# A nanobody against a weevil aldose reductase-like protein

The starting design is a nanobody that grips an aldose reductase-like protein from weevils (Curculionidae), mainly through its three CDR loops. All structures here are computed, and each effect on binding is a judgement of a modelled interface rather than a measurement.

Target sequence: MVVPNALLLGKYEFPVVGYGTWQSNNEEELEKALNAALETGYRHIDTAYIYNNEHIIGKVLQQWISSGKLKREELFITTKLPMQAIHEDRVEPFIKESLERLQLDYVDLYLIHFPICTKPREAYSKVPFEVDDTDHIAVWKKLEEQVDAGRTRTIGVSNFNIKQIDRIVKNSRIKPACLQVEIHVFLQQRELVEFAQKNGVVVVAYCPLANPGINKFYKKLGLP

Starting nanobody: EVQLVESGGGLVQTGGSLRLSCTASGSLLLINRVGWYRQVPGTQYELVAGISMNGGTGYEDSVKGRFTISRDNAKNTLYLQMNSLKPEDTGMYYCAGKLIIDGEKSWGQGTQVTVSS

Structure prediction before any mutation:
């Protein structure tokens, strides 16, 4: 028997407002911002392997937890599997590395960051990224294993389209809990959102607030 | 680094149609947001149409219903179908986008669209 939707959403209250960390990996600035967010009452921290800030987040969270200011179960931590790890052989090593960086035994939500697989590359490599083949179902089964192992409570996808989500849903033991996508007044996603909601997939919108290109677009449209 | 090359511009009469193409030198899949911008003489650049990696589209109000953006990932090509063209659509049209990983912007050289009365 599988209890995916009720356990993921009805049992774990999903904090509506989360603090996104994609902006910077500057340690001092992120530490200050994260401490301020936690003092204000944010409990959902959203990060990703490719942001190169998981170790900074881990440091701050460890200080709050070890001092008794905060219990781990009060936090909702999201991180994401990078494109270079969208292969069945690389899922487990990469979530283990994220957990080590975050200094956590588990995360609350683990997302496939993008539907595109790239070939592995070394840090600081100047070689251009290369698209590679993958099987999303094989990758998803490895993510389901991470739920079974207790490394993540829920799993989901980011930047997937309708066909890709439908294929996962039809071939999965654990449905995607969440779809994270860019949604704002300029970029319509109505059909995608309706499809996800009908299949019990929670839609999480993100907006890159610090992106200079999107800021110019907002100014052109008269948005703040 | 991904290079973008536009084509398909030209001279057309009011009410006519043009189809712009933008071909990427690398995989278009590695560009998160890609779209068409234009510079109408005497104005700043404006985003005309955009398409996301997962197929979501957006249009500037003055072109909505007349222009259609699409992409063919197999050909690494972005298209802008422009119908019911008006003289105020005259301008230099650029294809632009940002790489997923580092956010580096890439712009094409532009293709001129001129709509005569």
């Amino acid at each position: 028997m599988v209890v995916p939707n009720a356990l993921l959403l009805g049992k774990y209250e999903f904090p509506v407002v989360g603090y996104g960390t994609w902006q910077s990996n500057n340690e001092e600035e992120l530490e200050k911002a994260l401490n301020a967010a936690l003092e204000t009452g944010y409990r959902h921290i959203d990060t990703a392997y490719i942001y190169n800030n998981e170790h900074i987040i881990g440091k701050v969270l460890q200080q709050w937890i070890s001092s008794g200011k905060l219990k781990r179960e009060e936090l909702f931590i999201t991180t994401k599997l990078p494109m270079q790890a969208i292969h069945e052989d690389r899922v487990e090593p990469f979530i283990k590395e994220s957990l080590e960086r975050l200094q956590l035994d588990y995360v609350d939500l683990y997302l496939i960051h993008f539907p595109i697989c790239t070939k592995p590359r070394e840090a600081y490599s100047k070689v251009p990224f290369e698209v590679d083949d993958t099987d999303h179902i094989a990758v998803w089964k490895k993510l389901e294993e991470q739920v079974d192992a207790g490394r993540t409570r829920t799993i989901g996808v980011s930047n997937f389209n309708i066909k890709q989500i439908d294929r996962i849903v039809k071939n999965s033991r654990i449905k995607p809990a969440c779809l994270q996508v860019e949604i704002h007044v300029f970029l319509q996603q109505r059909e995608l959102v309706e499809f996800a909601q009908k299949n019990g997939v929670v839609v999480v919108a993100y907006c890159p607030l610090a992106n200079p290109g999107i800021n110019k677009f907002y100014k052109k449209l008269g948005l703040p | 680094e991904v290079q973008l090359v536009e084509s398909g511009g030209g001279l057309v009469q009011t009410g006519g149609s043009l189809r712009l193409s933008c071909t990427a030198s690398g995989s278009l899949l590695l560009i998160n947001r890609v779209g068409w911008y234009r510079q109408v003489p005497g104005t700043q650049y404006e985003l005309v149409a955009g398409i996301s990696m997962n197929g979501g589209t957006g249009y500037e109000d003055s072109v909505k219903g007349r222009f259609t953006i699409s992409r063919d990932n197999a050909k690494n090509t972005l298209y802008l179908q422009m119908n019911s063209l008006k003289p105020e659509d005259t301008g230099m049209y650029y294809c632009a986008g940002k790489l997923i990983i580092d956010g580096e912007k890439s712009w094409g050289q532009g293709t001129q669209v001129t709509v005569s009365s």

Numbering is sequential along each chain and follows no antibody scheme. Binder Leu29 and Leu30 (CDR1), Met53 (CDR2), and Ile100 and Ile101 (CDR3) cover a hydrophobic target patch around Phe114, Ile116 and Phe129. Binder Arg33 (CDR1) pairs with target Glu182, Asn54 (CDR2) hydrogen-bonds to target Gln189, and framework Leu47 rests on target Phe186. Each variant introduces replacements into the template, the best nanobody so far.

## The loops and the hydrophobic patch

What follows from Met53 to Ile, Ile100 to Val and Lys105 to Glu? Met53 lies against target Phe114, Pro115 and Ile116, Ile100 against target Met83 and Phe114, and Lys105 grazes target Pro212. Predicted affinity holds steady, and the template stays. Ile53 trades target Pro115 for Asn159, Val100 keeps its partners, and Glu105 has no lasting contact. Similar hydrophobic side chains seem to do similar work.

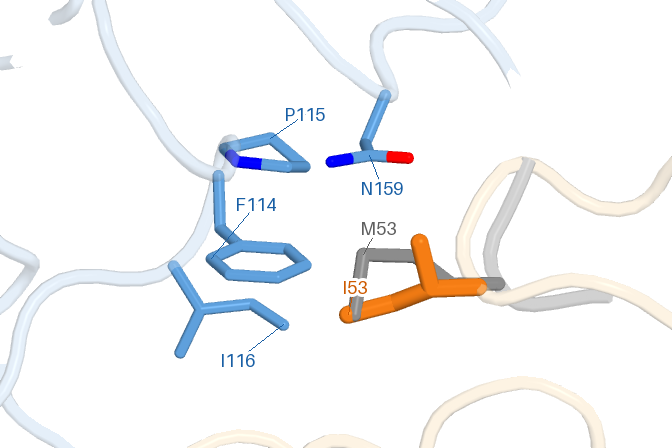
Met53 to Ile near target Phe114, Ile116 and Asn159, with the old side chain gray, the new one orange and target residues blue. These views use one predicted model apiece and draw its polar contacts as dashes; the text counts only contacts that most of the models share.

How about Leu29 to Asn with Arg33 to Tyr? Leu29 covers target Ile116, and Arg33 forms the salt bridge to target Glu182. Predicted affinity decreases, and the variant is dropped. No reliable pose emerges; losing either the hydrophobic contact or the charge pair could be responsible.

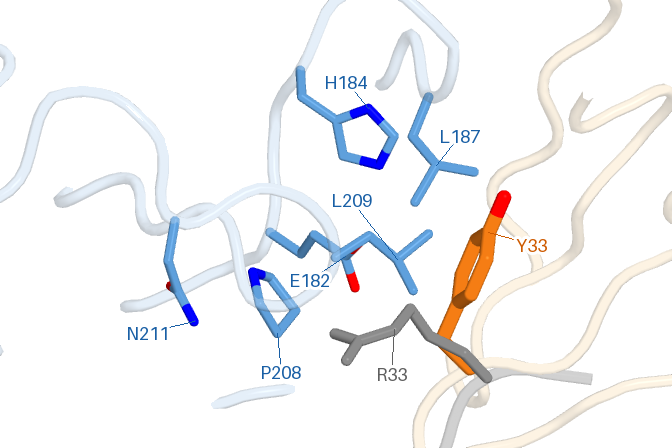
Arg33 to Tyr near target Glu182, His184 and Leu187.

What do Gly55 to Asp and Ile101 to Leu do? Gly55, in CDR2, has no stable partner, while Ile101 touches target Phe129. The predicted effect is positive, and both enter the template. Asp55 hydrogen-bonds to target Asn161, Leu101 moves to target Ile50, and Arg33 loses its packing against Glu182. The new bond or the repacking may explain the gain.

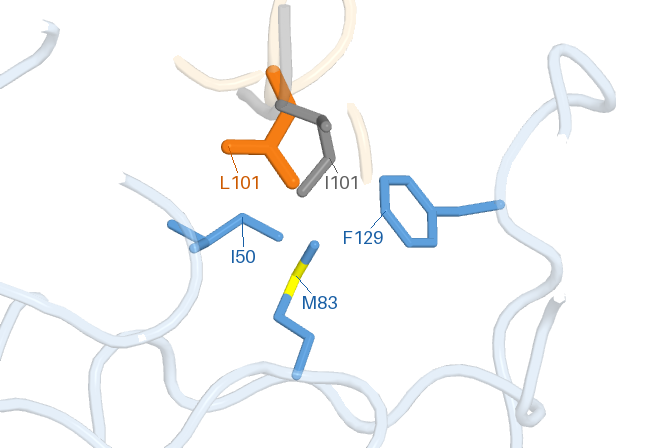
Ile101 to Leu near target Ile50, Met83 and Phe129.

What about Asn32 to Gln, Thr57 to Ile, Lys98 to Arg and Gly103 to Glu? Asn32 (CDR1) brushes target Phe114, Thr57 (CDR2) skims target Phe186 through Gln188, and the CDR3 pair has no steady contact. Predicted affinity increases, so all four are kept. The longer Gln32 settles on Phe114, Ile57 grazes Leu187, and Arg98 approaches target Glu182. Arg33 gains target Leu187 as Met53 leaves target Ile116. No single replacement can be credited.

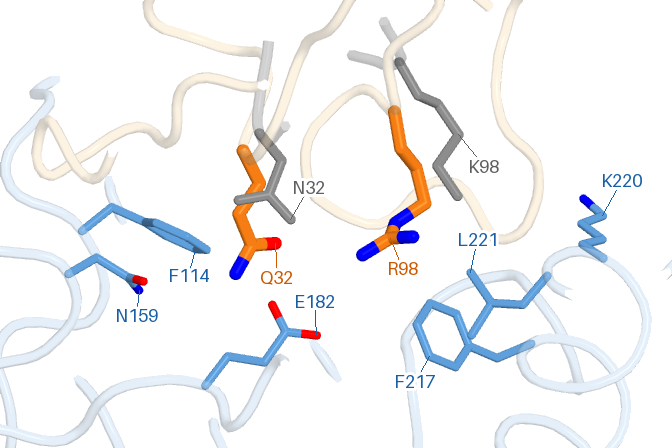
Asn32 to Gln and Lys98 to Arg near target Phe114, Asn159 and Glu182.

Does shortening Ile100 to Val and Glu104 to Asp matter? Ile100 contacts target Met83 and Phe114; Glu104 has no regular partner. The predicted effect is neutral, and neither is kept. Val100 adds target Phe129 and Leu101 adds Phe114, suggesting that the patch repacks around the smaller residue.

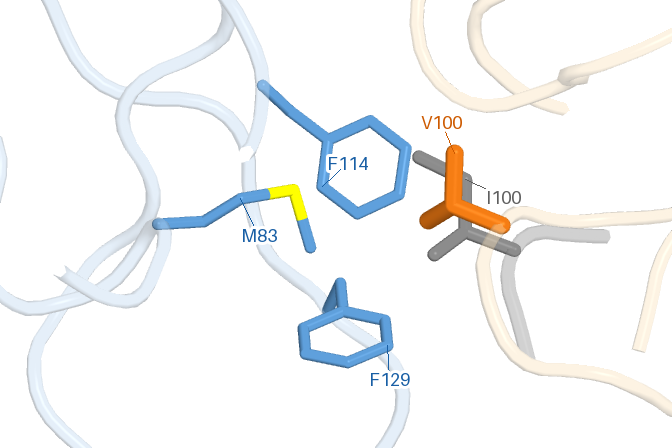
Ile100 to Val near target Met83, Phe114 and Phe129.

## Around target Glu182 and Asn161

What if Arg33 to His accompanies Glu104 to Asp? Arg33 bridges to target Glu182 and leans on target Leu187, while Glu104 is unengaged. The variant is level by the score, leaving the template unchanged. His33 and Gln32 both hydrogen-bond to Glu182, which may compensate for the salt bridge.

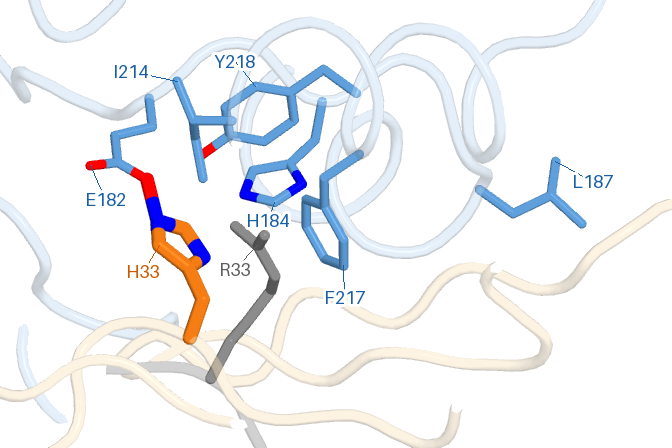
Arg33 to His near target Glu182, His184 and Leu187.

How do Gly50 to Lys and Leu101 to Val fare? Gly50, in CDR2, skims target Phe186 and Leu187, and Leu101 meets target Ile50. Predicted affinity is about unchanged, so the template stands. Lys50 forms a salt bridge with target Glu182 and a hydrogen bond with target His184, while Val101 touches Ile50 and target Phe129. The pose shifts and Arg33 leaves Leu187, perhaps offsetting these additions.

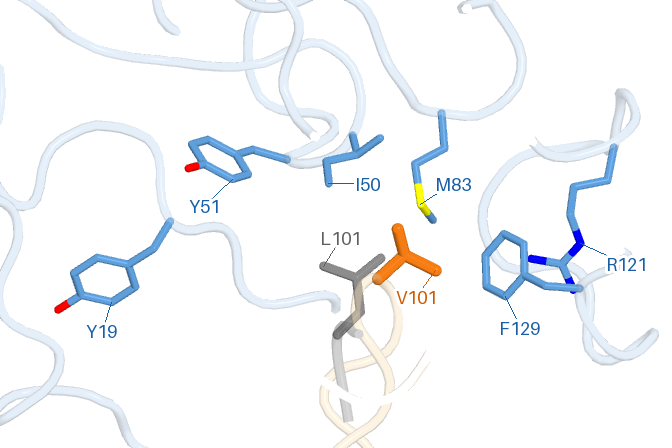
Leu101 to Val near target Ile50, Met83 and Phe129.

What comes of Leu30 to Ile and Asn54 to Arg? Leu30 sits against target Met83, Phe129 and Val131. Asn54 fits against target Asn159 through Asn161 and bonds to target Gln189. Predicted affinity decreases sharply, and the variant is discarded. There is no dependable pose to inspect. Arginine may overfill its site, though isoleucine's different branching could also contribute.

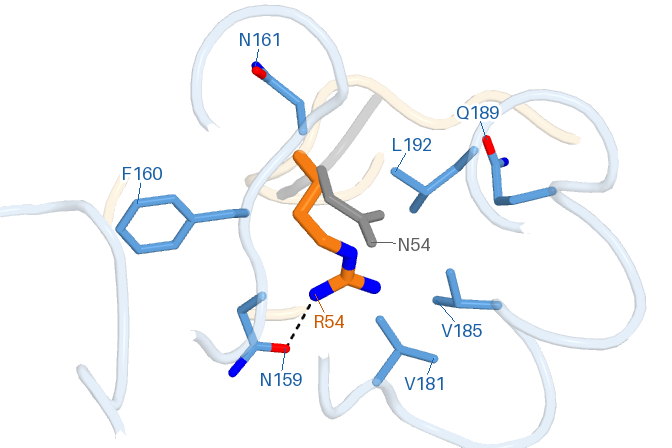
Asn54 to Arg near target Asn159, Asn161 and Gln189.

And Ser52 to Ala with Asp55 to Ser? Ser52, in CDR2, lightly touches target Leu187 and Gln189, and Asp55 bonds to target Asn161. The predicted effect is negative, so neither stays. Ala52 makes only glancing contacts, Ser55 loses the bond, and the pose shifts. Serine may be too short to anchor the loop.

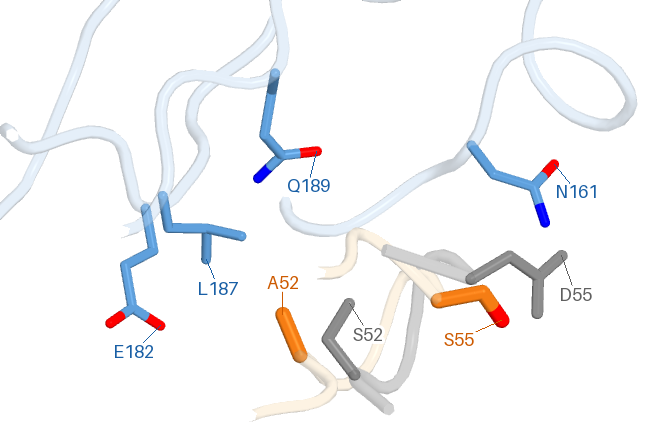
Ser52 to Ala and Asp55 to Ser near target Asn161, Leu187 and Gln189.

What happens with Arg33 to His, Leu101 to Tyr and Glu103 to Asp? Arg33 engages target Glu182 and Leu187, Leu101 touches target Ile50, and Glu103 is free. Predicted affinity stays similar, and the template remains. In a shifted pose, Tyr101 spans target Ile50, Met83, Phe114 and Phe129, while Asp103 grazes target Gln23. His33 touches Glu182 without bonding, possibly cancelling any benefit from the wider packing.

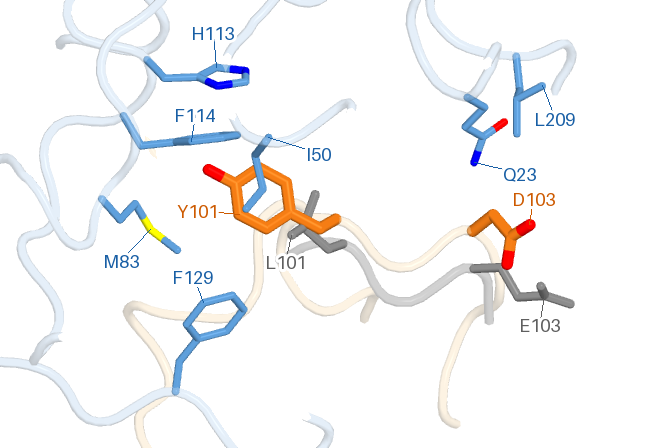
Leu101 to Tyr and Glu103 to Asp near target Gln23, Ile50 and Phe114.

## CDR2 and the flanking loops

What results from Val34 to Met, Met53 to Ile and Asp102 to Glu? Only Met53 has steady partners, target Phe114 and Pro115. The combination is expected to enhance affinity and becomes the template. Ile53 moves to target Asn159, which Gln32 now hydrogen-bonds after leaving Phe114 to Leu101. Glu102 brushes target Trp22 and Gln23, and Met34 stays off the interface. Ile53 appeared earlier without benefit, so context probably matters.

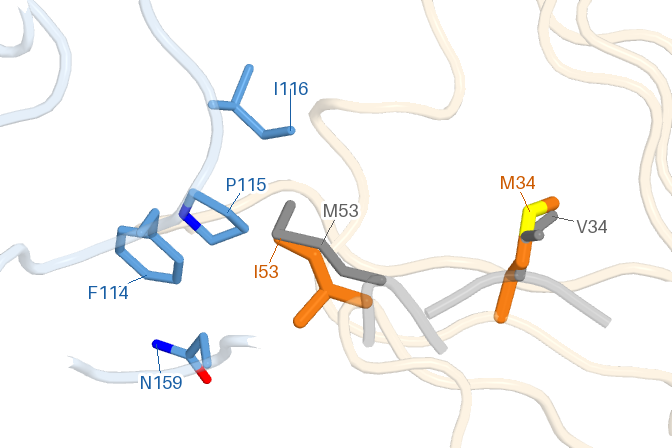
Met53 to Ile and Val34 to Met, with target Phe114, Pro115 and Asn159.

How does the template respond to Gly56 to Asp and Arg98 to Ala? Gly56, in CDR2, skims target Leu187 through Gln189, while Arg98 has no lasting contact here. The predicted effect is strongly negative, and both are dropped. Asp56 finds no firm partner, the pose shifts, and Gln32 loses its bond to target Asn159. The loop may need glycine's flexibility, or Arg98's charge may help near target Glu182.

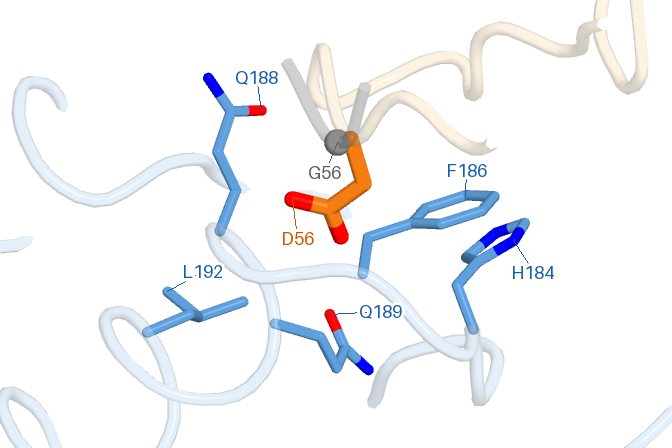
Gly56 to Asp near target Phe186, Gln188 and Gln189.

What of Arg33 to His together with Ile100 to Val? Arg33 still engages target Glu182 and Leu187, and Ile100 target Met83 and Phe114. This variant is superior by the score and becomes the template. His33 bonds to Glu182 and nestles against target His184 and Leu187. Val100 retains its partners, and Asn54 gains target Leu192. Both replacements appeared in neutral variants, so the gain may depend on their pairing or the updated template.

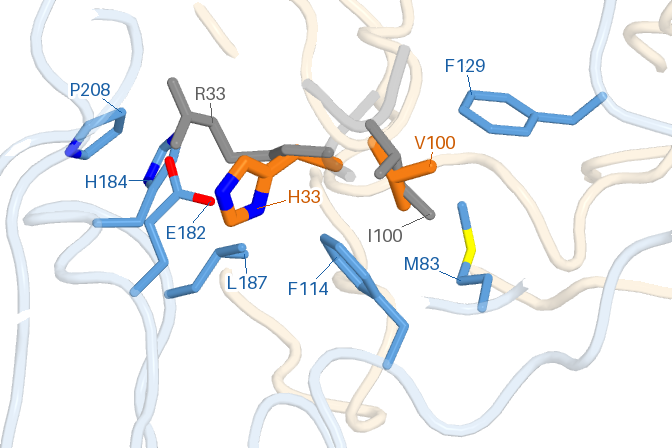
Arg33 to His and Ile100 to Val near target Phe114, Glu182 and His184.

Where do Leu30 to Glu, Gly50 to Arg, Ser52 to Thr and Ile53 to Leu lead? Leu30 covers target Met83, Phe129 and Val131, Ile53 meets target Asn159, and the others graze target Leu187. Predicted affinity decreases steeply; none is kept. Glu30 bonds to Phe129's backbone but loses Met83 and Val131. Arg50 pairs with target Glu182, Thr52 remains peripheral, and Leu53 moves to target Phe114. The pose shifts and Gln32 loses its bond. A charge on the hydrophobic patch is one plausible cost.

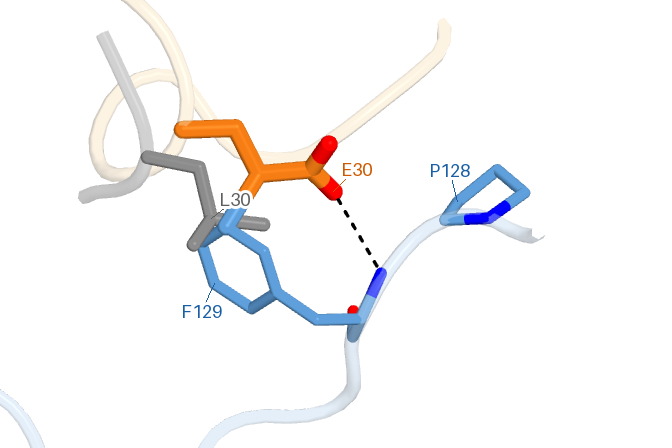
Leu30 to Glu near target Pro128 and Phe129, with the old binder overlaid on the new pose.

What do Asn54 to Tyr and Glu103 to Tyr bring? Asn54 bonds to target Gln189 between target Asn161 and Leu192, and Glu103 now rests on target Gln23. The pair is expected to reduce affinity greatly and is discarded. Tyr54 packs widely and bonds to target Asn159, while Tyr103 only grazes the surface. The Asn54 and Gln32 bonds vanish, as does Leu47's contact with target Phe186, suggesting that bulk disrupts the existing fit.

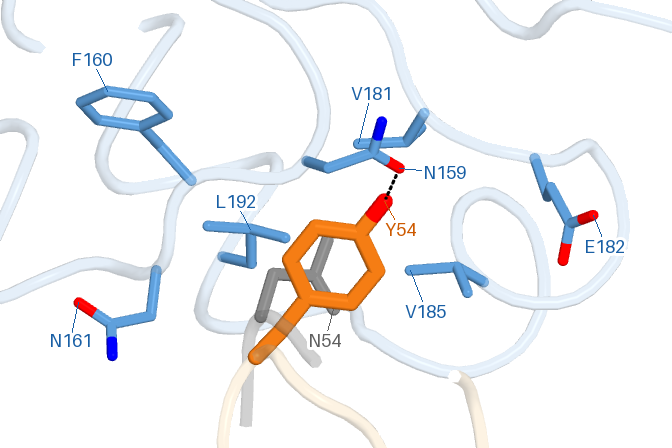
Asn54 to Tyr near target Asn159, Phe160 and Leu192.

## Around target Phe129

What about Ser27 to Ala and Leu101 to Phe? Ser27, in CDR1, brushes target Val131, and Leu101 contacts target Ile50, Phe114 and Phe129. The variant is far inferior by the score and is dropped. Ala27 still brushes Val131, while Phe101 adds target Met83 and His113. These contacts do not explain the loss, especially since an earlier template tolerated Tyr101.

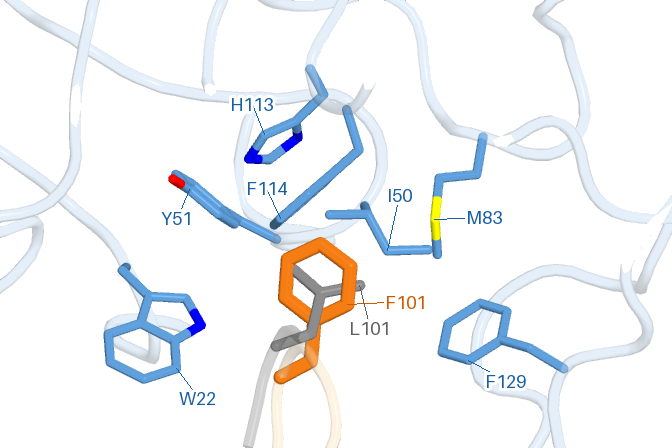
Leu101 to Phe near target Ile50, His113 and Phe129.

How do Leu30 to Thr and Gly58 to Leu compare? Leu30 covers target Met83, Phe129 and Val131; Gly58, in CDR2, skims target Phe186 and Leu187. Predicted affinity decreases, and the template stays. Thr30 retains only Phe129, and Leu58 reaches target Gln188 and Phe217. The pose shifts, Leu47 leaves Phe186, and Ser52 takes over Asn54's bond to target Gln189. Reduced hydrophobic coverage or crowding by Leu58 could be responsible.

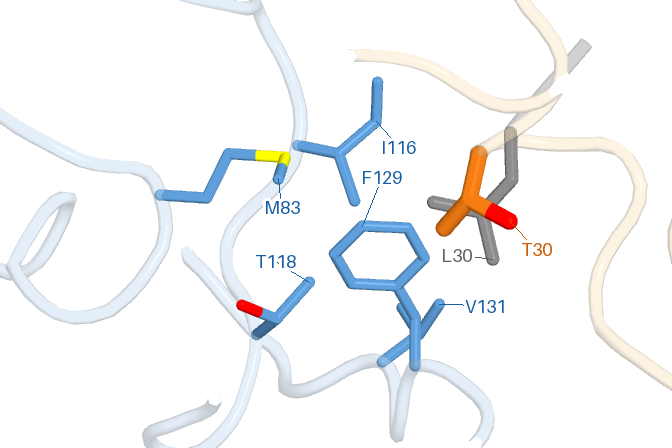
Leu30 to Thr near target Met83, Phe129 and Val131.

## The interface as a whole

The best design is the template that gained His33 and Val100. It has a confidently modelled interface and far higher predicted affinity than the start.

Final nanobody: EVQLVESGGGLVQTGGSLRLSCTASGSLLLIQHMGWYRQVPGTQYELVAGISINDGIGYEDSVKGRFTISRDNAKNTLYLQMNSLKPEDTGMYYCAGRLVLEEEKSWGQGTQVTVSS

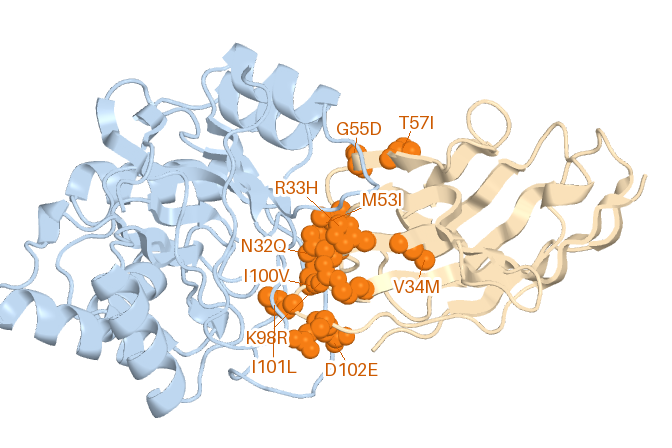
The final complex, with the target pale blue, the binder pale orange and side chains that differ from the start as orange spheres.

The predictions favor aliphatic side chains on the target's hydrophobic patch: Leu29 on Ile116, Leu30 on Met83, Phe129 and Val131, Val100 on Met83 and Phe114, and Leu101 on Ile50, Phe114 and Phe129. Binder Leu47 covers target Phe186.

On the polar side, they favor partners for target Glu182, supplied by His33's hydrogen bond and a salt bridge from Arg98. Binder Gln32, Asn54 and Asp55 bond to target Asn159, Gln189 and Asn161 respectively, with Ile53 packed against Asn159.

Although the replacements come in groups, the predictions argue against replacing Leu30, enlarging Asn54, shortening Asp55, or adding side chains at Gly56 and Gly58. Extra aromatic bulk at binder position 101 brings no predicted gain, and new contacts that shift the pose do not pay off in these models.